Side-chain replacements in a minibinder against a DUF1292 protein

The target is a DUF1292 domain-containing protein from Bacillaceae.

Target sequence: MEKVKVGEIFTLIGEDDQEQDIEVLATLTLEGNDYAAVAFADDVREQSQEDMDIFFLKVDSEGDLTGIDDDNEFAKVSTAFSENMG

Starting binder sequence: SRRLSKKEQIQFAYAQMRNVIFMIKLSLKKEGDPDVDKAVAFAKKILDMMKKGASKEDVLKALKELEKNFNVPKKYIEKLRMAIDLQDKALSSN

Structure prediction before any mutation:
């Protein structure tokens, strides 16, 4: 049941209707919940790993991206990704 | 690939806020800033205002206060502004 996969692209609409892409860099399951680490696709193409903004999202049962609202959950997720991504 | 729904884009805007707040914390701790905890708490207040439906005007005023009252690097102020704009775009699109 792979609802979100590494390399998947999602598009968001910014100011002036400009499209921006975010790319899934990694996924993991933690305590029964599915998570994705994403970054702006332009940043990924620059091949710089320092100072690249990485955002953590939760994947619901429908495959939709949702936020991590709990500070303890956020800390656990960010630590788990940091250990897996290096 | 697919386009994020409005709800998903709003959630991404909140995730962007959380990431930048974390980066502010790391940056100010690295500089030995005595107001790290207060700056982080204020930035978290801005995120809370966004979640509770505060107007864009009030959110931006709070962002200006963060910039004025703390030593947050301008690049992070700009990144917080981007997140606010993403939420606003999702809320104003029909």
């Amino acid at each position: 049941m792979e609802k979100v996969k590494v390399g998947e692209i999602f598009t968001l609409i910014g100011e002036d209707d400009q499209e921006q892409d975010i790319e899934v860099l990694a996924t993991l399951t933690l305590e029964g919940n599915d998570y994705a680490a994403v970054a702006f696709a332009d940043d990924v193409r620059e091949q710089s790993q320092e100072d690249m903004d990485i955002f953590f999202l939760k994947v619901d049962s429908e495959g939709d991206l949702t936020g991590i609202d709990d500070d303890n959950e956020f800390a656990k997720v960010s630590t788990a990704f940091s250990e897996n991504m290096g | 690939s697919r386009r994020l729904s409005k709800k998903e884009q709003i959630q991404f805007a909140y995730a962007q806020m959380r990431n930048v707040i974390f980066m502010i914390k790391l940056s100010l701790k690295k500089e030995g800033d005595p107001d790290v905890d207060k700056a982080v708490a204020f930035a978290k207040k801005i995120l809370d205002m966004m979640k509770k439906g505060a107007s864009k005007e009030d959110v931006l005023k709070a962002l200006k206060e963060l910039e004025k009252n703390f030593n947050v690097p301008k690049k992070y102020i700009e990144k917080l502004r981007m997140a606010i704009d993403l939420q606003d775009k999702a809320l104003s699109s029909n």

Every structure and outcome here is predicted, and none has been measured.

Problem: What happens when the binder takes A15W in helix 1 and K89H in helix 4?

Solution: The pair is predicted to diminish binding sharply. Binder A15 only grazes target F55, F56 and L57, while binder K89 rests against target I13 and forms a salt bridge with D17. The variant cannot be placed reliably on the target. Tryptophan may be too bulky here, but neither replacement is tested alone. The start remains the running best.

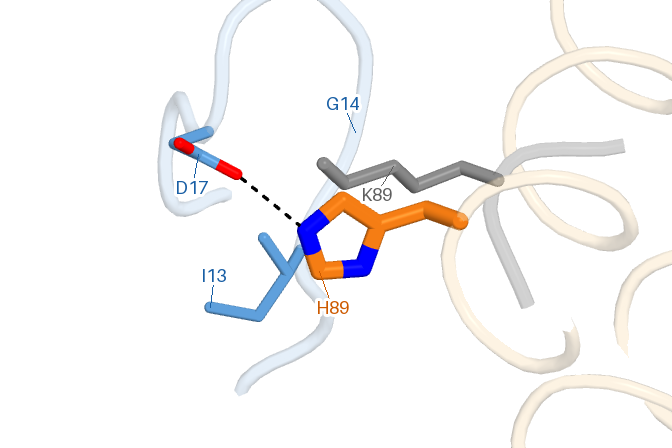
Binder K89H near target I13, G14 and D17, with the old side chain gray, the new one orange and target residues blue. The close-ups each come from a single predicted structure, whose polar contacts are dashed; the text goes by what most predictions agree on, which may be fewer bonds.

Problem: How does the binder fare with Q11E in helix 1 and K89Y in helix 4?

Solution: Expected affinity is about unchanged, and neither replacement is kept. Binder E11 preserves glutamine's hydrogen bond to the backbone of target G67, but brings a negative charge near target D69. Binder Y89 gives up the salt bridge and lies along target I13, G14 and E15. Gains and losses may cancel, or each may be small.

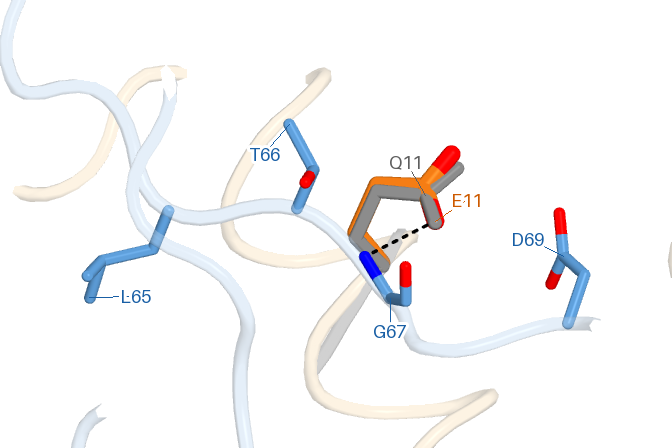
Binder Q11E beside target T66, G67 and D69.

Problem: What does N19F do in the binder's first helix?

Solution: It outperforms the start in silico and becomes the running best. Asparagine touches target F55, whereas phenylalanine reaches target D53 as well. Binder F12 also gains contact with target V38. A larger, nonpolar side chain probably covers this patch more fully.

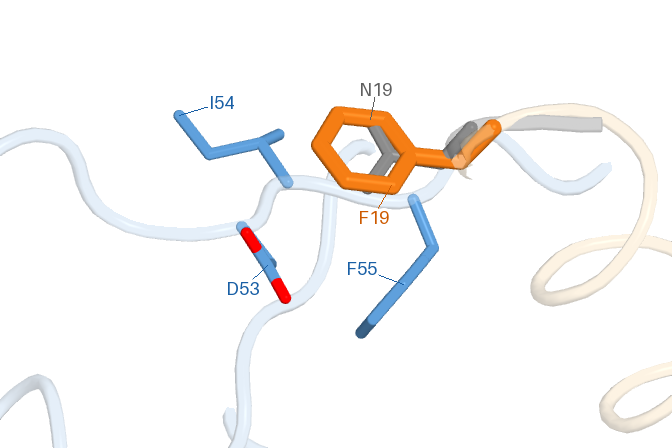
Binder N19F with target D53, I54 and F55.

Problem: What if helix 1 of the binder also carries E8F and A15I?

Solution: The pair is expected to reduce affinity greatly and is dropped. Binder E8 sits close to the like charge of target D64, yet it also touches target L65 and hydrogen-bonds to its backbone. No dependable complex emerges for the variant. Phenylalanine cannot make that side-chain bond, and isoleucine may crowd alanine's space, so either could be responsible.

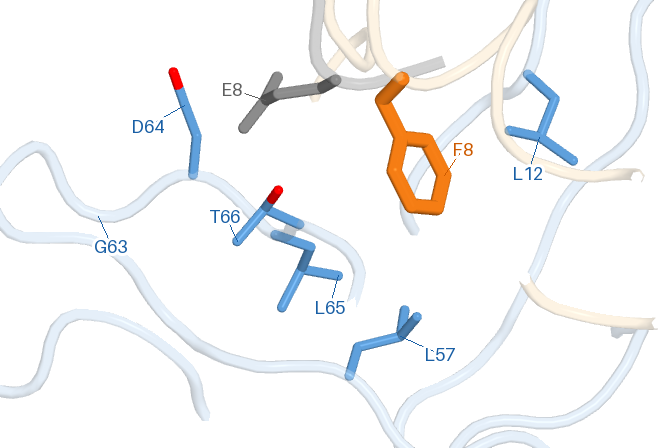
Binder E8F among target L12, D64, L65 and T66.

Problem: How does F12Q, in the same binder helix, compare?

Solution: It underperforms the running best by a wide margin in silico, so F12 stays. Its ring nestles among target L12, I22, V38, F40 and F55. The variant's placement is too uncertain to read, but polar glutamine is plausibly a poor match for this hydrophobic cluster.

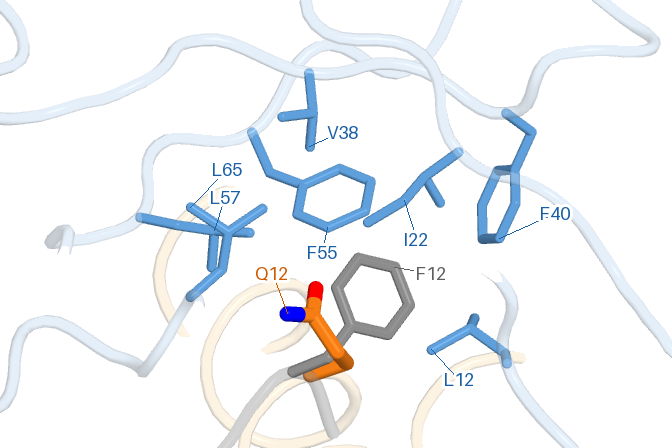
Binder F12Q with target L12, I22, V38, F40 and F55.

Problem: What comes of pairing Q9K and Q11V in binder helix 1?

Solution: This step is predicted to diminish binding severely, and both glutamines stay. Binder Q9 touches target L12 and hydrogen-bonds to the backbone of I13, while binder Q11 does likewise with target T66 and G67. The variant yields no trustworthy arrangement. Disrupted backbone bonding is a possible cause, though the two effects cannot be separated.

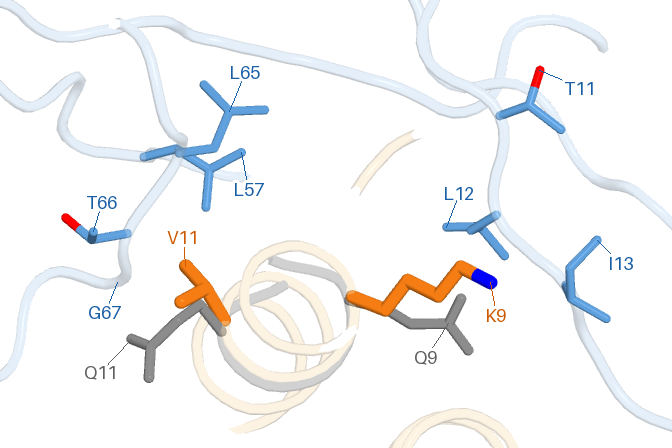
Binder Q9K and Q11V, overlaid on the earlier design's pose, near target L12, I13, T66 and G67.

Problem: What is the effect of L4S in the binder's opening loop?

Solution: Expected affinity is greatly reduced, and leucine is retained. Both residues form a backbone-to-backbone hydrogen bond with target T11, and serine adds a bond to that same backbone. However, leucine's contact with target F10 disappears, as does the packing of binder E8 against target L65. The added polar bond apparently cannot make up for lost nonpolar contact.

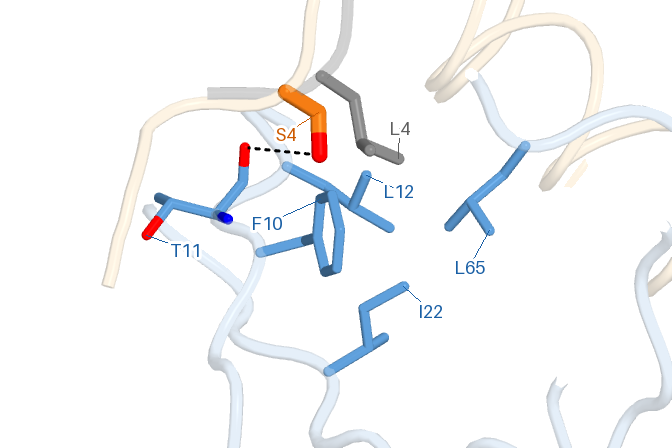
Binder L4S beside target F10, T11 and L12.

Problem: How do F12I and Q16K behave together in binder helix 1?

Solution: They underperform heavily in silico and are set aside. Binder I12 still touches target L12, I22 and F55 and adds L57, but misses V38 and F40. Binder K16 keeps glutamine's contact with target F55 and gains a salt bridge to D53. Given the F12Q result, losing the ring is a likely cause, although the lysine may contribute.

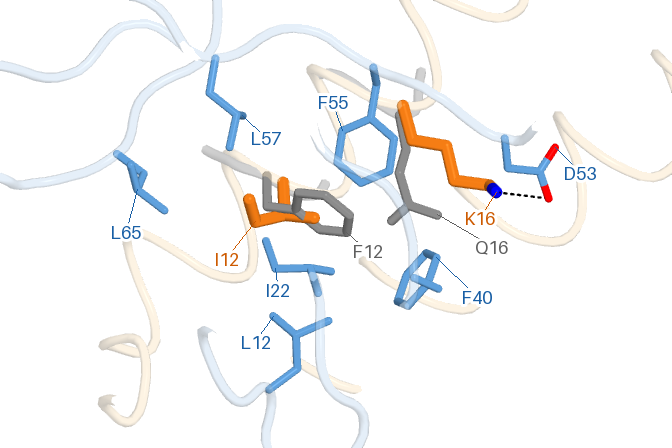
Binder F12I and Q16K with target L12, F40, D53 and F55.

Problem: What does K44Y change in the binder's second helix?

Solution: The replacement is predicted to diminish binding, so lysine stays. Binder K44 forms a salt bridge with target D71, whereas tyrosine finds no lasting partner. A positive charge seems to suit this acidic spot better than a neutral ring.

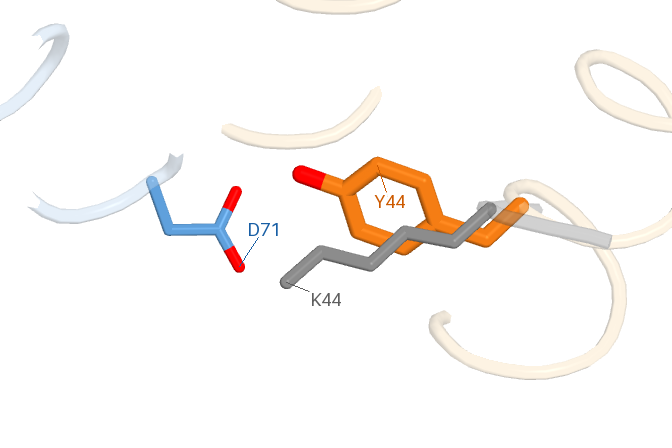
Binder K44Y and target D71.

Problem: How does L4I fare in the binder's opening loop?

Solution: It is expected to reduce affinity steeply and is not kept. The backbone bond to target T11 survives, but isoleucine leans on target T11 and L12 instead of F10. Isoleucine is the same size as leucine but branches nearer the backbone. Since serine also loses target F10, reaching that ring appears to matter more than hydrophobicity alone.

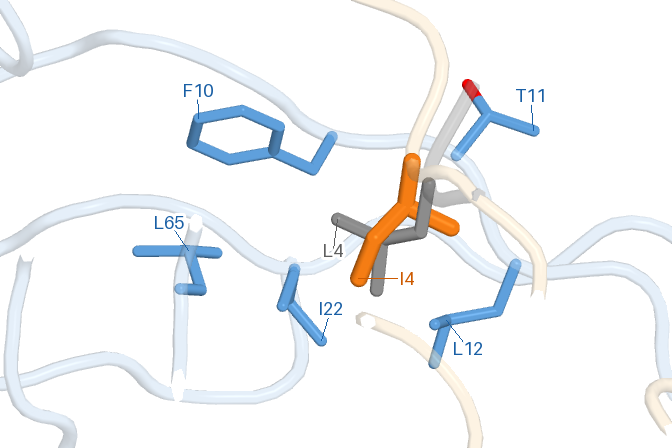
Binder L4I near target F10, T11 and L12.

Problem: What about S1W, at the very start of the binder?

Solution: In silico it underperforms the running best, which keeps its serine. Serine touches target I9, and tryptophan touches both I9 and T11, while binder Q11 gains contact with target G67. These added contacts do not explain the decline.

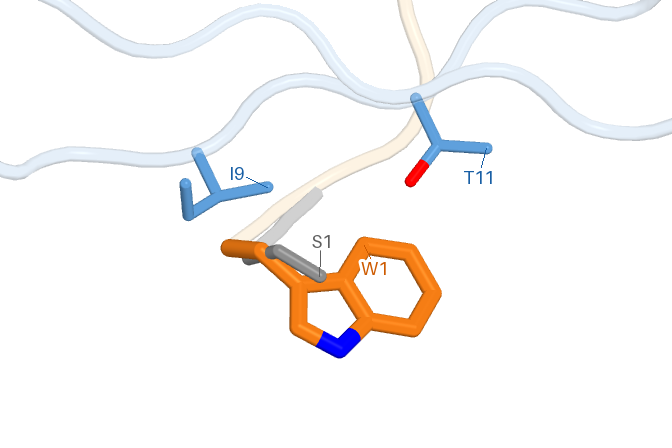
Binder S1W with target I9 and T11.

Problem: What follows from the charge reversal K25E in binder helix 1?

Solution: It is predicted to boost binding and joins N19F in the running best. Neither lysine nor glutamate holds a stable contact with the target. Elsewhere, binder F12 and A15 gain contact with target L57, while binder R18 loses its backbone bonds to target I68 and D69 and its packing against D69. The effect may be indirect, as the contacts offer no clear explanation.

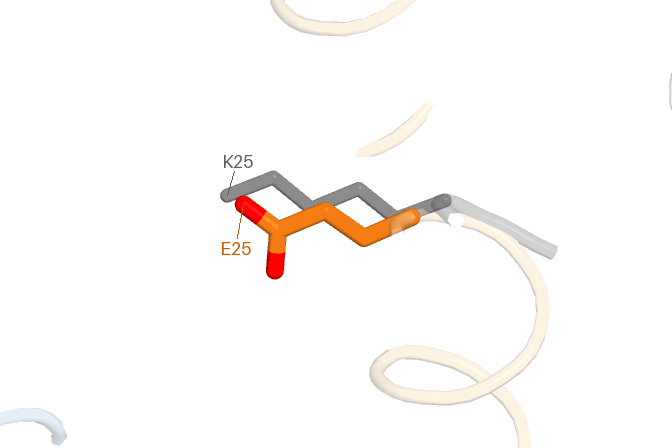
Binder K25E, with no target residue close enough to be drawn.

Problem: How does the binder respond to Q11L in helix 1?

Solution: Predicted binding is strongly diminished, and glutamine remains. Leucine still touches target T66 but cannot hydrogen-bond to the backbone of G67. Binder F12 also loses target V38, and binder A15 loses target L57. The earlier variant with glutamate keeps this bond and holds level, which suggests that the polar tip is what counts.

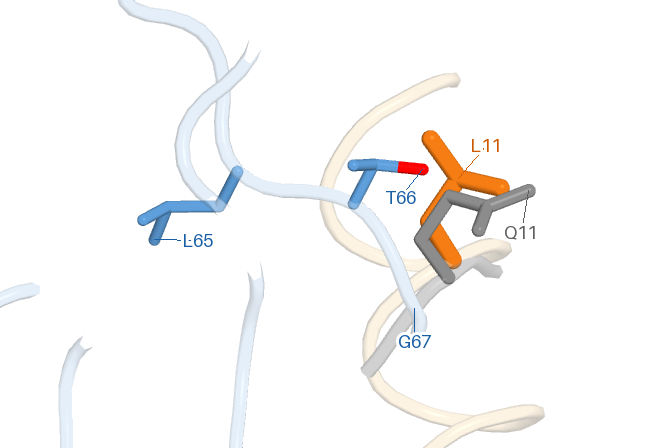
Binder Q11L beside target L65, T66 and G67.

Problem: What happens with F19I in binder helix 1?

Solution: The variant performs about equally in silico, so the running best is unchanged. Phenylalanine lies against target D53, I54 and F55, while isoleucine covers target I54, F55, F56 and F74. Binder R18 regains its backbone bond to target I68, but binder F12 loses target V38. An aromatic ring does not seem essential at binder position 19.

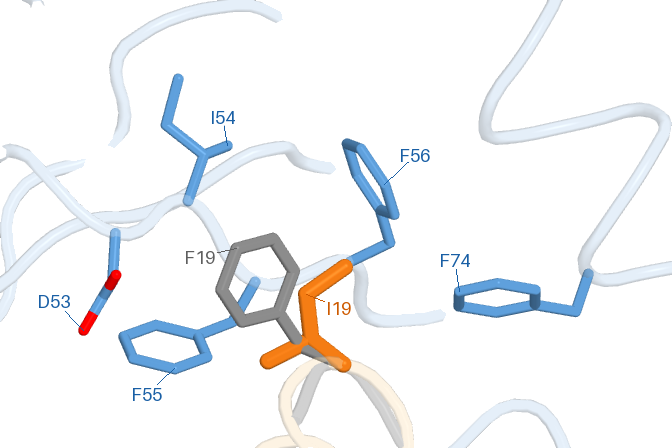
Binder F19I among target D53, I54, F55, F56 and F74.

Problem: What do Q16V and F19H do together, a turn apart on binder helix 1?

Solution: They are expected to enhance affinity, and both enter the running best. Valine maintains glutamine's contact with target F55. Histidine still rests on target D53 and F55, and adds hydrogen bonds to D53 and the backbone of I54. Binder R18 also recovers its backbone bonds to target I68 and D69. A ring with polar atoms may suit this partly acidic patch, but neither replacement can be credited alone.

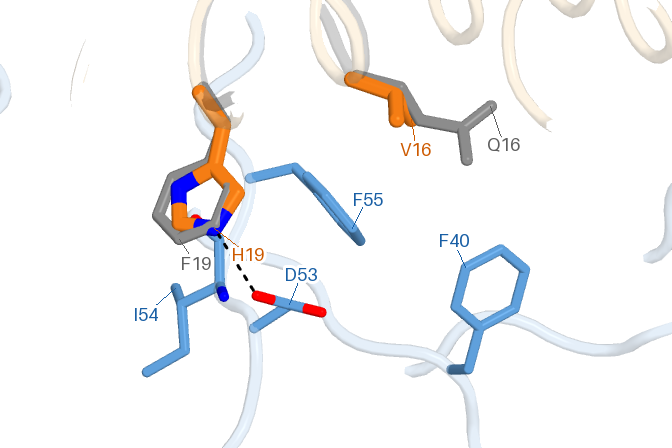
Binder Q16V and F19H with target F40, D53, I54 and F55.

Problem: How does R3D, a charge reversal in the binder's opening loop, compare?

Solution: Predicted binding stays about level, and arginine is kept. Binder R3 lies against target I13, whereas aspartate only brushes target T11. That side-chain contact probably contributes little.

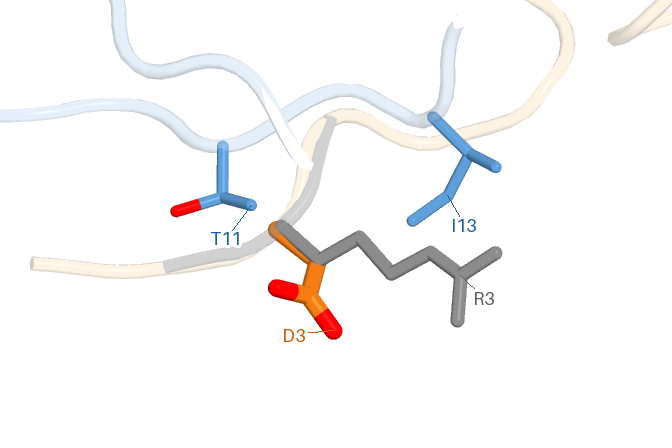
Binder R3D near target T11 and I13.

The best design of the series carries Q16V, N19H and K25E relative to the start, which it far outperforms in silico, and its interface is predicted with confidence.

Final binder sequence: SRRLSKKEQIQFAYAVMRHVIFMIELSLKKEGDPDVDKAVAFAKKILDMMKKGASKEDVLKALKELEKNFNVPKKYIEKLRMAIDLQDKALSSN

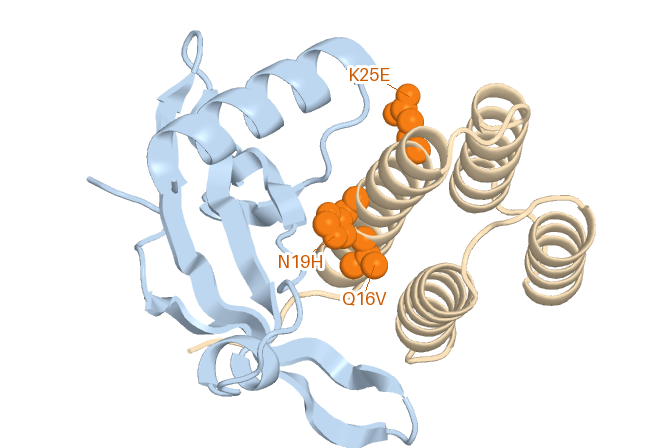
The final complex, with the target pale blue, the binder pale orange and side chains that differ from the start as orange spheres.

The predictions favor a binder with well-fitted hydrophobic anchors: phenylalanine at position 12, among target L12, I22, V38, F40 and F55, and leucine at position 4, against target F10. Around these, they favor hydrogen bonds to the target's backbone, especially from a polar side chain at binder position 11 to target G67. Binder E8 and Q9 make similar bonds, though neither is varied alone. A positive charge at binder position 44 suits target D71.

Beside target D53 and F55, several side chains serve at binder position 19, and histidine combined with V16 ranks highest. Glutamate is preferred to lysine at binder position 25, for unclear reasons. In the binder, the predictions argue against removing the ring at 12, shrinking or rebranching the leucine at 4, making 11 nonpolar, trading the charge at 44 for tyrosine, or placing tryptophan at 1. Bulk at binder position 15 also looks risky, although that evidence comes only from paired replacements.